# A nanobody against SecB, mutation by mutation

Target, preprotein translocase subunit SecB from Eubacteriales: MEQDKELYNEFIKTVELQDIVLGELEIRRAKAPLSGTLSFDLSPNFTLTERTEDRLTATAEFDLKVHEGNNEEVFTINAKFIIKYTFSKDVKVTEEIEERFLKTNVPVNSWPYGRELISSLTTRMGYPSLVIGTFKVF

Starting nanobody: QVQLQESGGGLVQPGGSLRLSCAASGSITNINILGWYRQVPGKERELVATITRGGWVQFADSARGRFTISRGNAKNTVYLQMNNLKPEDTAVYYCWSEIYLDGWIDTWGQGTQVTVSS

Structure prediction before any mutation:
Amino acid sequence: MEQDKELYNEFIKTVELQDIVLGELEIRRAKAPLSGTLSFDLSPNFTLTERTEDRLTATAEFDLKVHEGNNEEVFTINAKFIIKYTFSKDVKVTEEIEERFLKTNVPVNSWPYGRELISSLTTRMGYPSLVIGTFKVF
Amino acid sequence: QVQLQESGGGLVQPGGSLRLSCAASGSITNINILGWYRQVPGKERELVATITRGGWVQFADSARGRFTISRGNAKNTVYLQMNNLKPEDTAVYYCWSEIYLDGWIDTWGQGTQVTVSS
């Protein structure tokens, strides 16, 4: 517990965010009559896609499903961001460090990108802007 | 800075209905999301329903189709209409808000008990 926290802190001190890019974007528009309030479900997913001795690449997926009334689908947005980091070769990266990084730093770094993209896309699609909430750890 | 006051909880029979209200006061112009979470003793709080400034709603699967959420005319009050209530809906219901003041913060009400039993 205390050793794990100390190891994580040493790892994080060496981490540098190098890039966040949009890797994939899919928008699917279903034909449905609009009759009232739109509802949405957001399913974020954060995975490690590559780890080397000094680099870590993660994918942040934002899967948005929008429906009307009785679950009639209106549209979906699926966006995948690729996040690239570097860290010191001198730091030992354990599975516990990787898991914590994916549950904390990766979401924190990538969430604003998904949030902005959803807001701008819903506006361009002719809807009121959808501003999702901030990232929560429950 | 933002205060949330709930009302409308109580005891109801299965199949019945309740309407929860939450009034926000204070620095309300920066509210992004208003909504409801609930908590069963021994479990974590779970989302029930939220509504954004733009009028977008989100529901837990257990609430979808039975509950509706709406804002009052002044946008500082949120209502949760709960229909066809079931014993598993028994919980403390908390009004919740996400606001931006000096960073994003969560604000919670004190909670109102909803009990569904015969």
């Amino acid at each position: 517990m205390e050793q794990d926290k100390e190891l994580y802190n040493e790892f994080i001190k060496t981490v540098e965010l190098q890039d966040i890019v949009l890797g994939e974007l899919e928008i699917r528009r279903a034909k449905a009559p609009l009759s009232g309030t739109l509802s949405f479900d957001l399913s974020p997913n954060f995975t490690l896609t590559e780890r080397t001795e000094d680099r870590l690449t993660a994918t942040a997926e934002f899967d948005l499903k929008v429906h009307e009334g009785n679950n009639e689908e209106v549209f979906t947005i699926n966006a995948k961001f690729i996040i690239k980091y570097t860290f010191s070769k001198d730091v030992k990266v354990t599975e516990e460090i990787e898991e914590r990084f994916l549950k904390t730093n990766v979401p924190v770094n990538s969430w604003p990108y998904g949030r902005e993209l959803i807001s701008s896309l819903t506006t361009r699609m002719g809807y009121p802007s959808l501003v999702i909430g901030t990232f929560k750890v429950f | 800075q933002v205060q949330l006051q709930e009302s409308g909880g109580g005891l109801v029979q299965p199949g019945g209905s309740l309407r929860l209200s939450c009034a926000a006061s204070g620095s309300i112009t920066n509210i992004n999301i208003l909504g409801w979470y609930r908590q069963v003793p021994g479990k974590e709080r779970e989302l029930v329903a939220t509504i954004t400034r733009g009028g977008w709603v989100q529901f837990a699967d257990s609430a979808r189709g039975r509950f509706t959420i709406s804002r009052g005319n002044a946008k500082n009050t949120v209502y949760l209409q709960m229909n066809n209530l079931k014993p598993e809906d028994t919980a403390v219901y908390y009004c919740w808000s996400e606001i931006y003041l000096d960073g994003w913060i969560d604000t919670w009400g004190q909670g109102t008990q909803v009990t569904v039993s015969s």

The site has two parts. The nanobody's CDR2 pairs with the SecB strand at Leu38–Phe40 and reaches a hydrophobic patch that includes Val66, Pro128 and Leu130. CDR3 meets a more polar region around SecB Arg115, Thr134 and Lys136.

All structures and binding outcomes here come from computational prediction, and none has been measured. Both chains are numbered sequentially, without an antibody numbering scheme. Each candidate mutates the working design, the best nanobody so far, and is compared with it.

## Glu98→Ile

Glu98→Ile in CDR3 gives a poorer predicted binder, with no reliable placement on the target. Glutamate hydrogen-bonds to SecB Thr134 and forms a salt bridge with Lys136. Isoleucine's hydrocarbon side chain can do neither, which probably explains the loss.

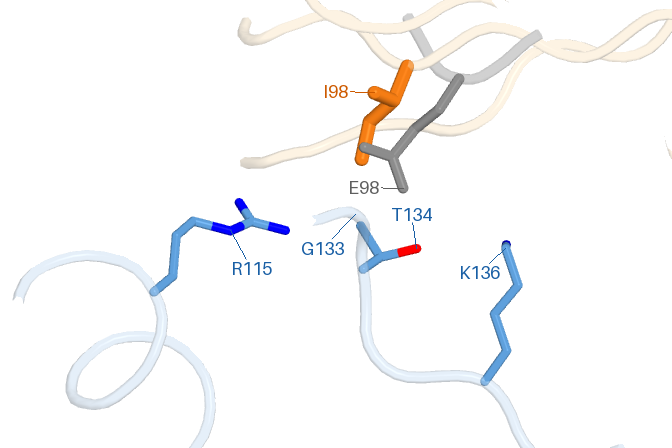
Glu98→Ile beside SecB Arg115, Gly133, Thr134 and Lys136, with the old side chain gray, the new one orange and the target blue. Here and below, any dashes link polar atoms that lie close in one sampled model; some don't hold up in repeat predictions, and the text doesn't count them.

## Val57→Leu and Trp104→Ile

This pair is computed to be favorable and enters the working design. In CDR2, Leu57 preserves the backbone hydrogen bonds to SecB Leu38 and Phe40. In CDR3, Ile104 still touches SecB Thr134 but leaves Arg115, while framework Arg45 gains contact with SecB Phe138. Neither mutation can be credited alone.

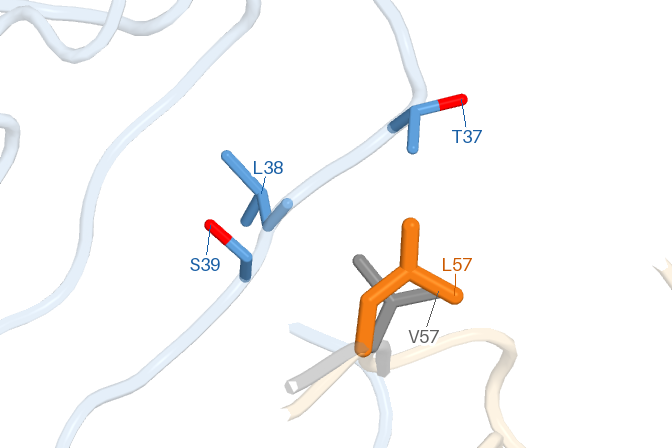
Val57→Leu beside SecB Thr37, Leu38 and Ser39.

## Asp106→Tyr

Asp106→Tyr in CDR3 is computed to be unfavorable. Tyrosine hydrogen-bonds to SecB Thr134 and rests against Lys136, but the salt bridge to that lysine disappears. Framework Tyr37, Arg45 and Trp108 also lose SecB Phe138, suggesting that the bulky ring disturbs neighboring packing.

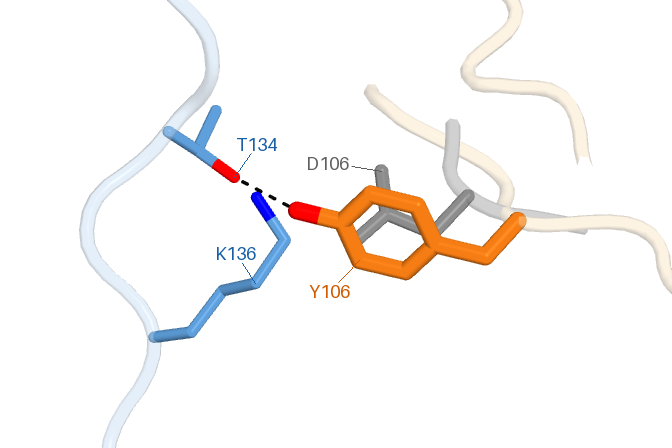
Asp106→Tyr beside SecB Thr134 and Lys136.

## Asn32→Trp

Asn32→Trp in CDR1 leaves predicted binding about level and is not kept. The larger side chain finds no partner beyond SecB Val131, which asparagine already touches. Elsewhere, Glu98 loses a salt bridge that it makes with SecB Arg115 in the working design.

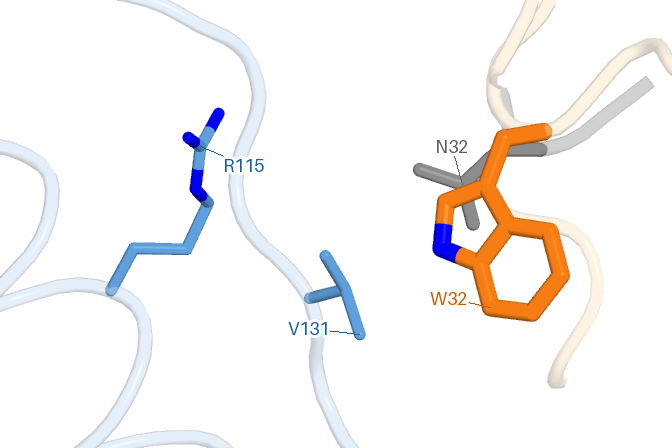
Asn32→Trp with SecB Arg115 and Val131.

## Leu57→Val and Gln58→Asn

Together, these CDR2 mutations make a poorer predicted binder. Strand pairing survives, and Asn58 and Asn32 gain hydrogen bonds to the backbone of SecB Phe40 and Val131, respectively. However, Arg45 loses SecB Phe138 and Glu98 loses SecB Arg115, which may outweigh the new bonds.

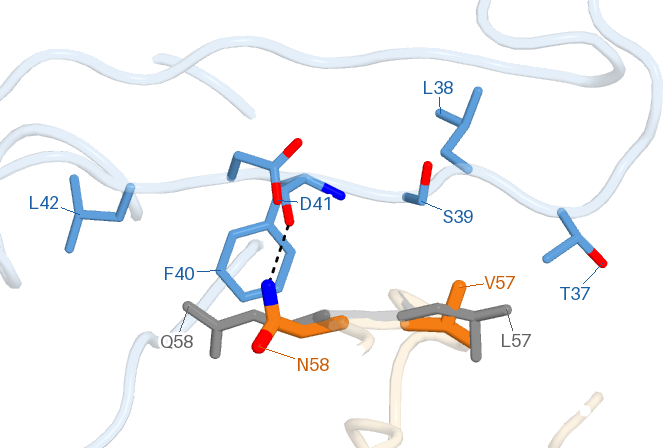
Leu57→Val and Gln58→Asn along SecB Thr37 to Leu42.

## Phe59→Gly

Predicted binding is essentially unchanged by Phe59→Gly, and the working design stands. This CDR2 ring only grazes SecB Phe40 and Asp41, so removing it appears to cost little.

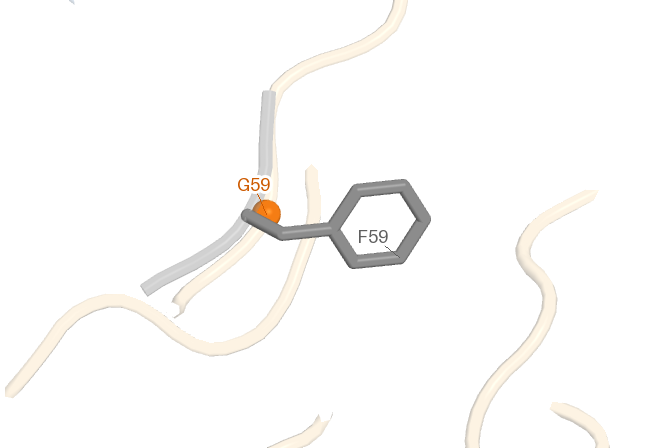
Phe59→Gly, with no target residue near enough to draw.

## Ile33→Val and Thr52→Ile

This pair is computed to be neutral and is set aside. CDR1 position 33 stays peripheral, while Ile52 in CDR2 makes firmer hydrophobic contact with SecB Phe40 and Leu130. Losses may offset that gain: Trp56 leaves SecB Phe75, and Glu98 leaves SecB Arg115.

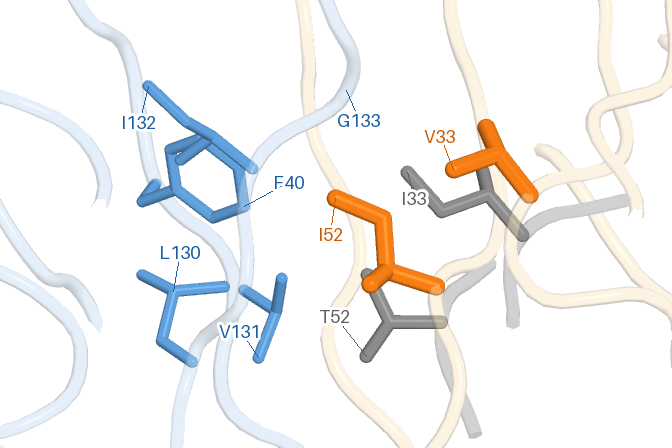
Thr52→Ile and Ile33→Val near SecB Phe40 and Leu130 to Gly133.

## Trp56→Leu and Glu98→Asp

The candidate carrying both is a poorer predicted binder. Trp56 in CDR2 spans the hydrophobic patch and hydrogen-bonds to the backbone of SecB Pro128. Leucine loses that bond and reaches only SecB Phe40, Pro128 and Leu130. The shorter Asp98 holds the backbone of SecB Thr134 but loses its side chain and the Arg115 salt bridge. Either mutation could be responsible.

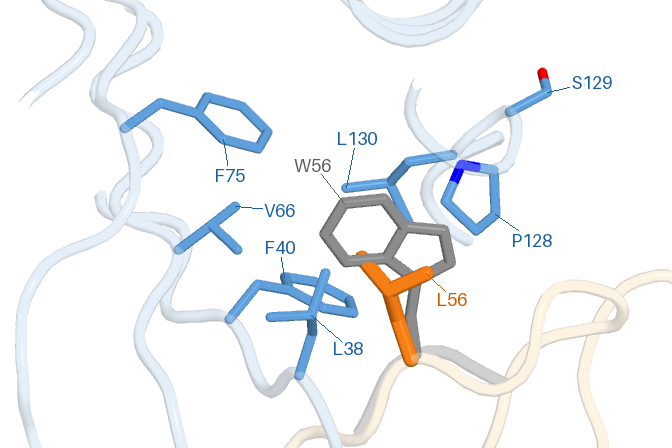
Trp56→Leu among SecB Leu38, Phe40, Val66, Phe75, Pro128 and Leu130.

## Ile28→Val and Ile104→Tyr

These mutations make no appreciable difference to predicted binding and are dropped. CDR1 position 28 has no lasting contact with the target. Tyr104 reaches SecB Arg115 as well as Thr134, as tryptophan originally does, without evident benefit.

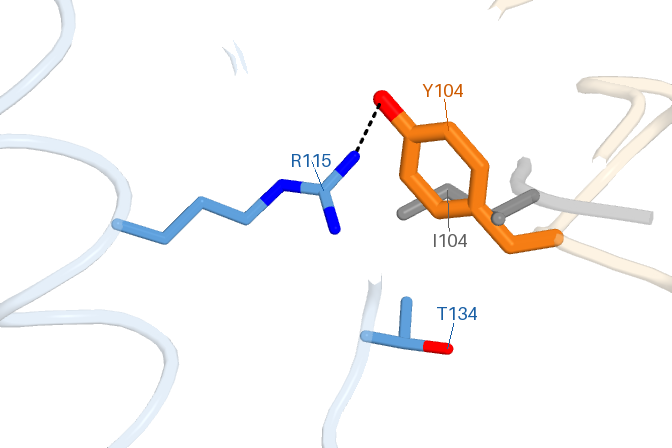
Ile104→Tyr beside SecB Arg115 and Thr134.

## Ile33→Ser and Trp56→Ile

This combination is computed to be strongly unfavorable, and no dependable complex emerges. Ile33 only brushes the target, so losing tryptophan's broad packing and hydrogen bond is the likelier cause, although serine could also unsettle CDR1.

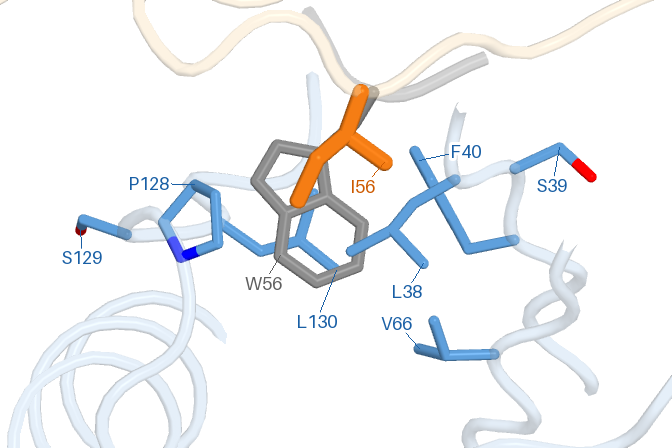
Trp56→Ile among SecB Leu38, Phe40, Val66, Pro128 and Leu130.

## Gln58→Trp

Gln58→Trp yields a comparable predicted binder and is not adopted. The ring lies against SecB Phe40, as glutamine does. Farther away, Tyr37 and Arg45 lose SecB Phe138 and Trp96 loses SecB Lys136, so those contacts alone do not dictate the outcome.

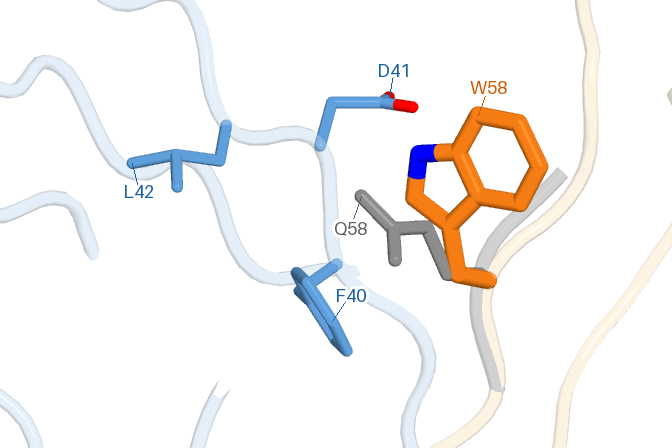
Gln58→Trp beside SecB Phe40, Asp41 and Leu42.

## Thr52→Ile and Leu57→Val

Predicted binding holds steady with this pair, and the working design stays. Ile52 settles against SecB Phe40, while Glu98 loses SecB Arg115. Val57 maintains strand pairing, as expected for bonds made by the backbone.

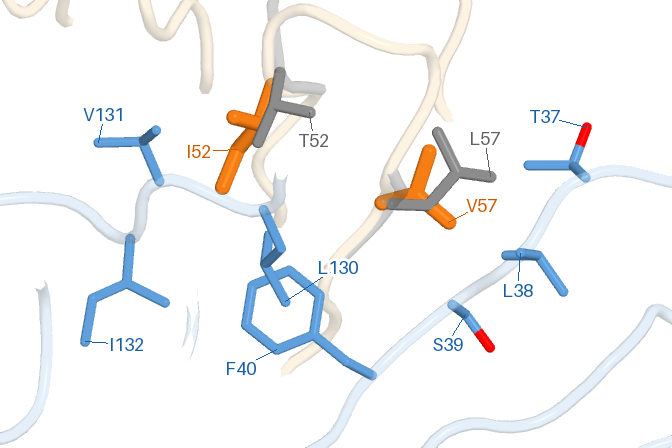
Leu57→Val and Thr52→Ile near SecB Thr37 to Phe40 and Leu130.

## Trp56→Tyr

Trp56→Tyr produces a better predicted binder and becomes the working design. Tyrosine retains SecB Leu38, Phe40, Val66 and Leu130, and both packs against Pro128 and hydrogen-bonds to its backbone. It gives up SecB Phe75, Thr122 and Tyr127. The smaller ring may fit more comfortably while still supplying a flat surface and a hydrogen-bond donor.

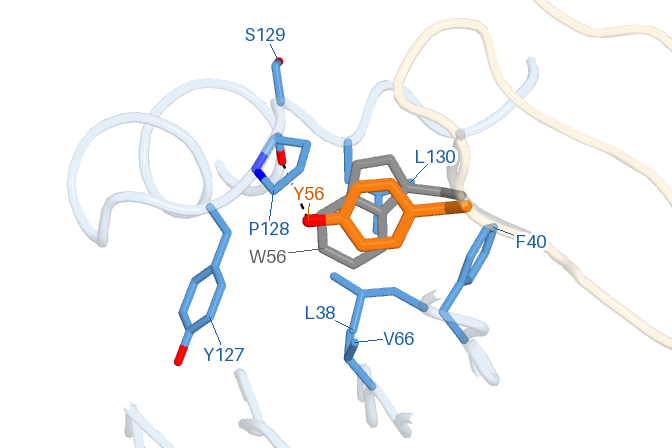
Trp56→Tyr among SecB Leu38, Phe40, Val66, Tyr127, Pro128 and Leu130.

## Gly54→Ala and Trp96→Tyr

The two together are computed to be favorable and are carried forward. Ala54 in CDR2, like glycine, only skims SecB Pro128 and Ser129. Tyr96 in CDR3 keeps its contact with SecB Lys136 and adds a hydrogen bond to it. Glu98 gains packing against SecB Gly133 and Thr134, although Asp106 loses its salt bridge. The new hydroxyl plausibly helps, but its effect is not isolated.

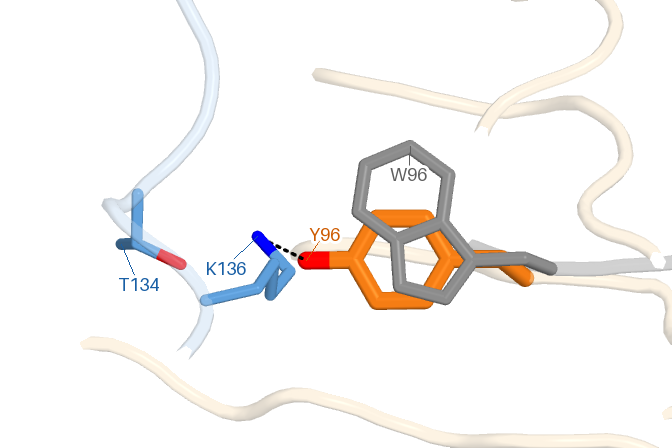
Trp96→Tyr beside SecB Thr134 and Lys136.

## Ala54→Glu and Asp106→Glu

A better predicted binder results from this pair, and both mutations join the working design. Glu54 rests against SecB Ser129, and Glu106 hydrogen-bonds to SecB Thr134, which aspartate only grazes by this stage. Longer reach may help at either position.

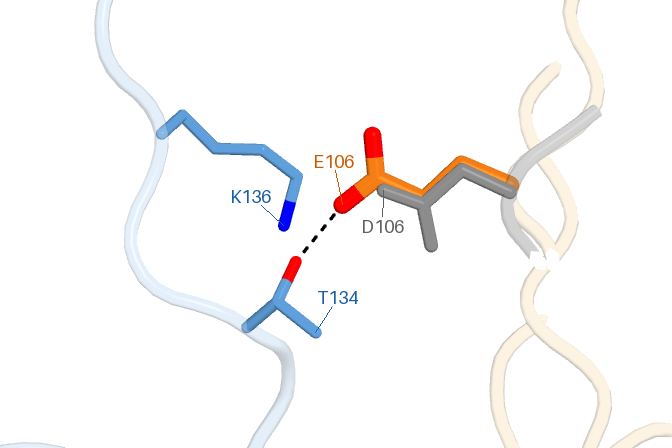
Asp106→Glu beside SecB Thr134 and Lys136.

## Tyr56→Arg and Tyr96→Phe

This candidate is a much poorer predicted binder and has no reliable bound arrangement. Arginine would bring a flexible, charged side chain to the hydrophobic patch, while phenylalanine lacks the hydroxyl that bonds to SecB Lys136. Both may contribute.

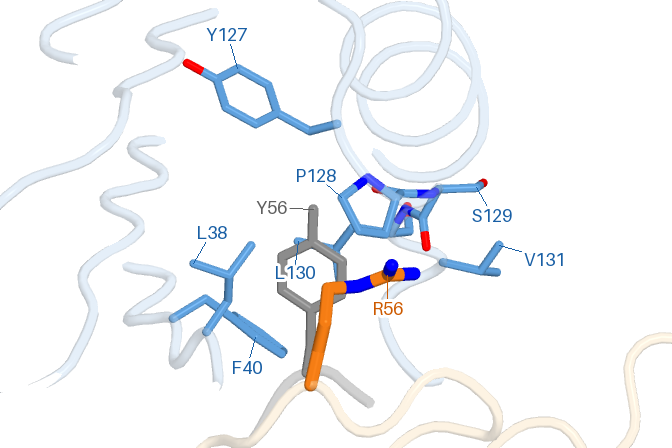
Tyr56→Arg, laid onto the earlier design's pose, among SecB Leu38, Phe40 and Tyr127 to Val131.

## Tyr56→Arg and Glu98→Asp

These mutations are computed to be strongly unfavorable, again leaving the complex uncertain. Shortening Glu98 may weaken its hold on SecB Thr134 and Lys136. Arg56 is common to this candidate and the previous one, making it the main suspect, though it is never tested alone.

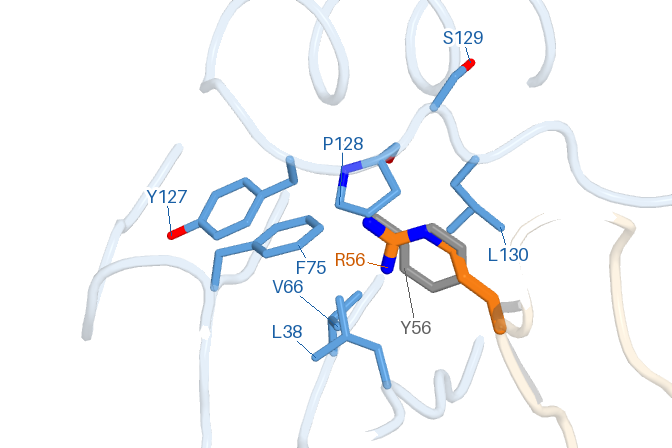
Tyr56→Arg, overlaid on the earlier design's pose, among SecB Leu38, Val66, Phe75, Pro128 and Leu130.

## The resulting design

The best design carries Gly54→Glu, Trp56→Tyr, Val57→Leu, Trp96→Tyr, Trp104→Ile and Asp106→Glu. It is a far better predicted binder than the start, with a confidently modelled interface.

Its sequence: QVQLQESGGGLVQPGGSLRLSCAASGSITNINILGWYRQVPGKERELVATITREGYLQFADSARGRFTISRGNAKNTVYLQMNNLKPEDTAVYYCYSEIYLDGIIETWGQGTQVTVSS

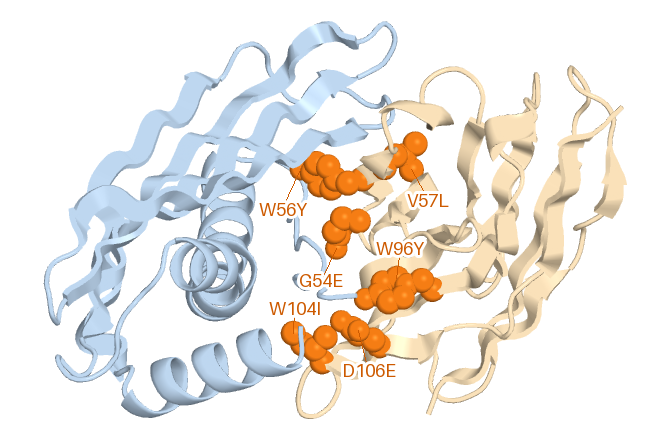
The final complex, with SecB pale blue, the nanobody pale orange and side chains differing from the start as orange spheres.

## What SecB asks of a binder

At the hydrophobic patch, the predictions favor an aromatic hydrogen-bond donor at nanobody position 56, with tyrosine ahead of tryptophan. Beside it, position 57 pairs with the SecB strand through its backbone, whether leucine or valine.

Around SecB Thr134 and Lys136, they favor polar partners: Glu98 above all, supported by Tyr96 and Glu106, each introduced alongside another mutation. Framework contacts with SecB Asp41 and Phe138 flank the interface.

The predictions argue against isoleucine at 98 and tyrosine at 106. Leucine, isoleucine or arginine at 56 and aspartate at 98 also fare poorly, though only paired mutations test them. Extra bulk at 32 or 58 brings no computed gain.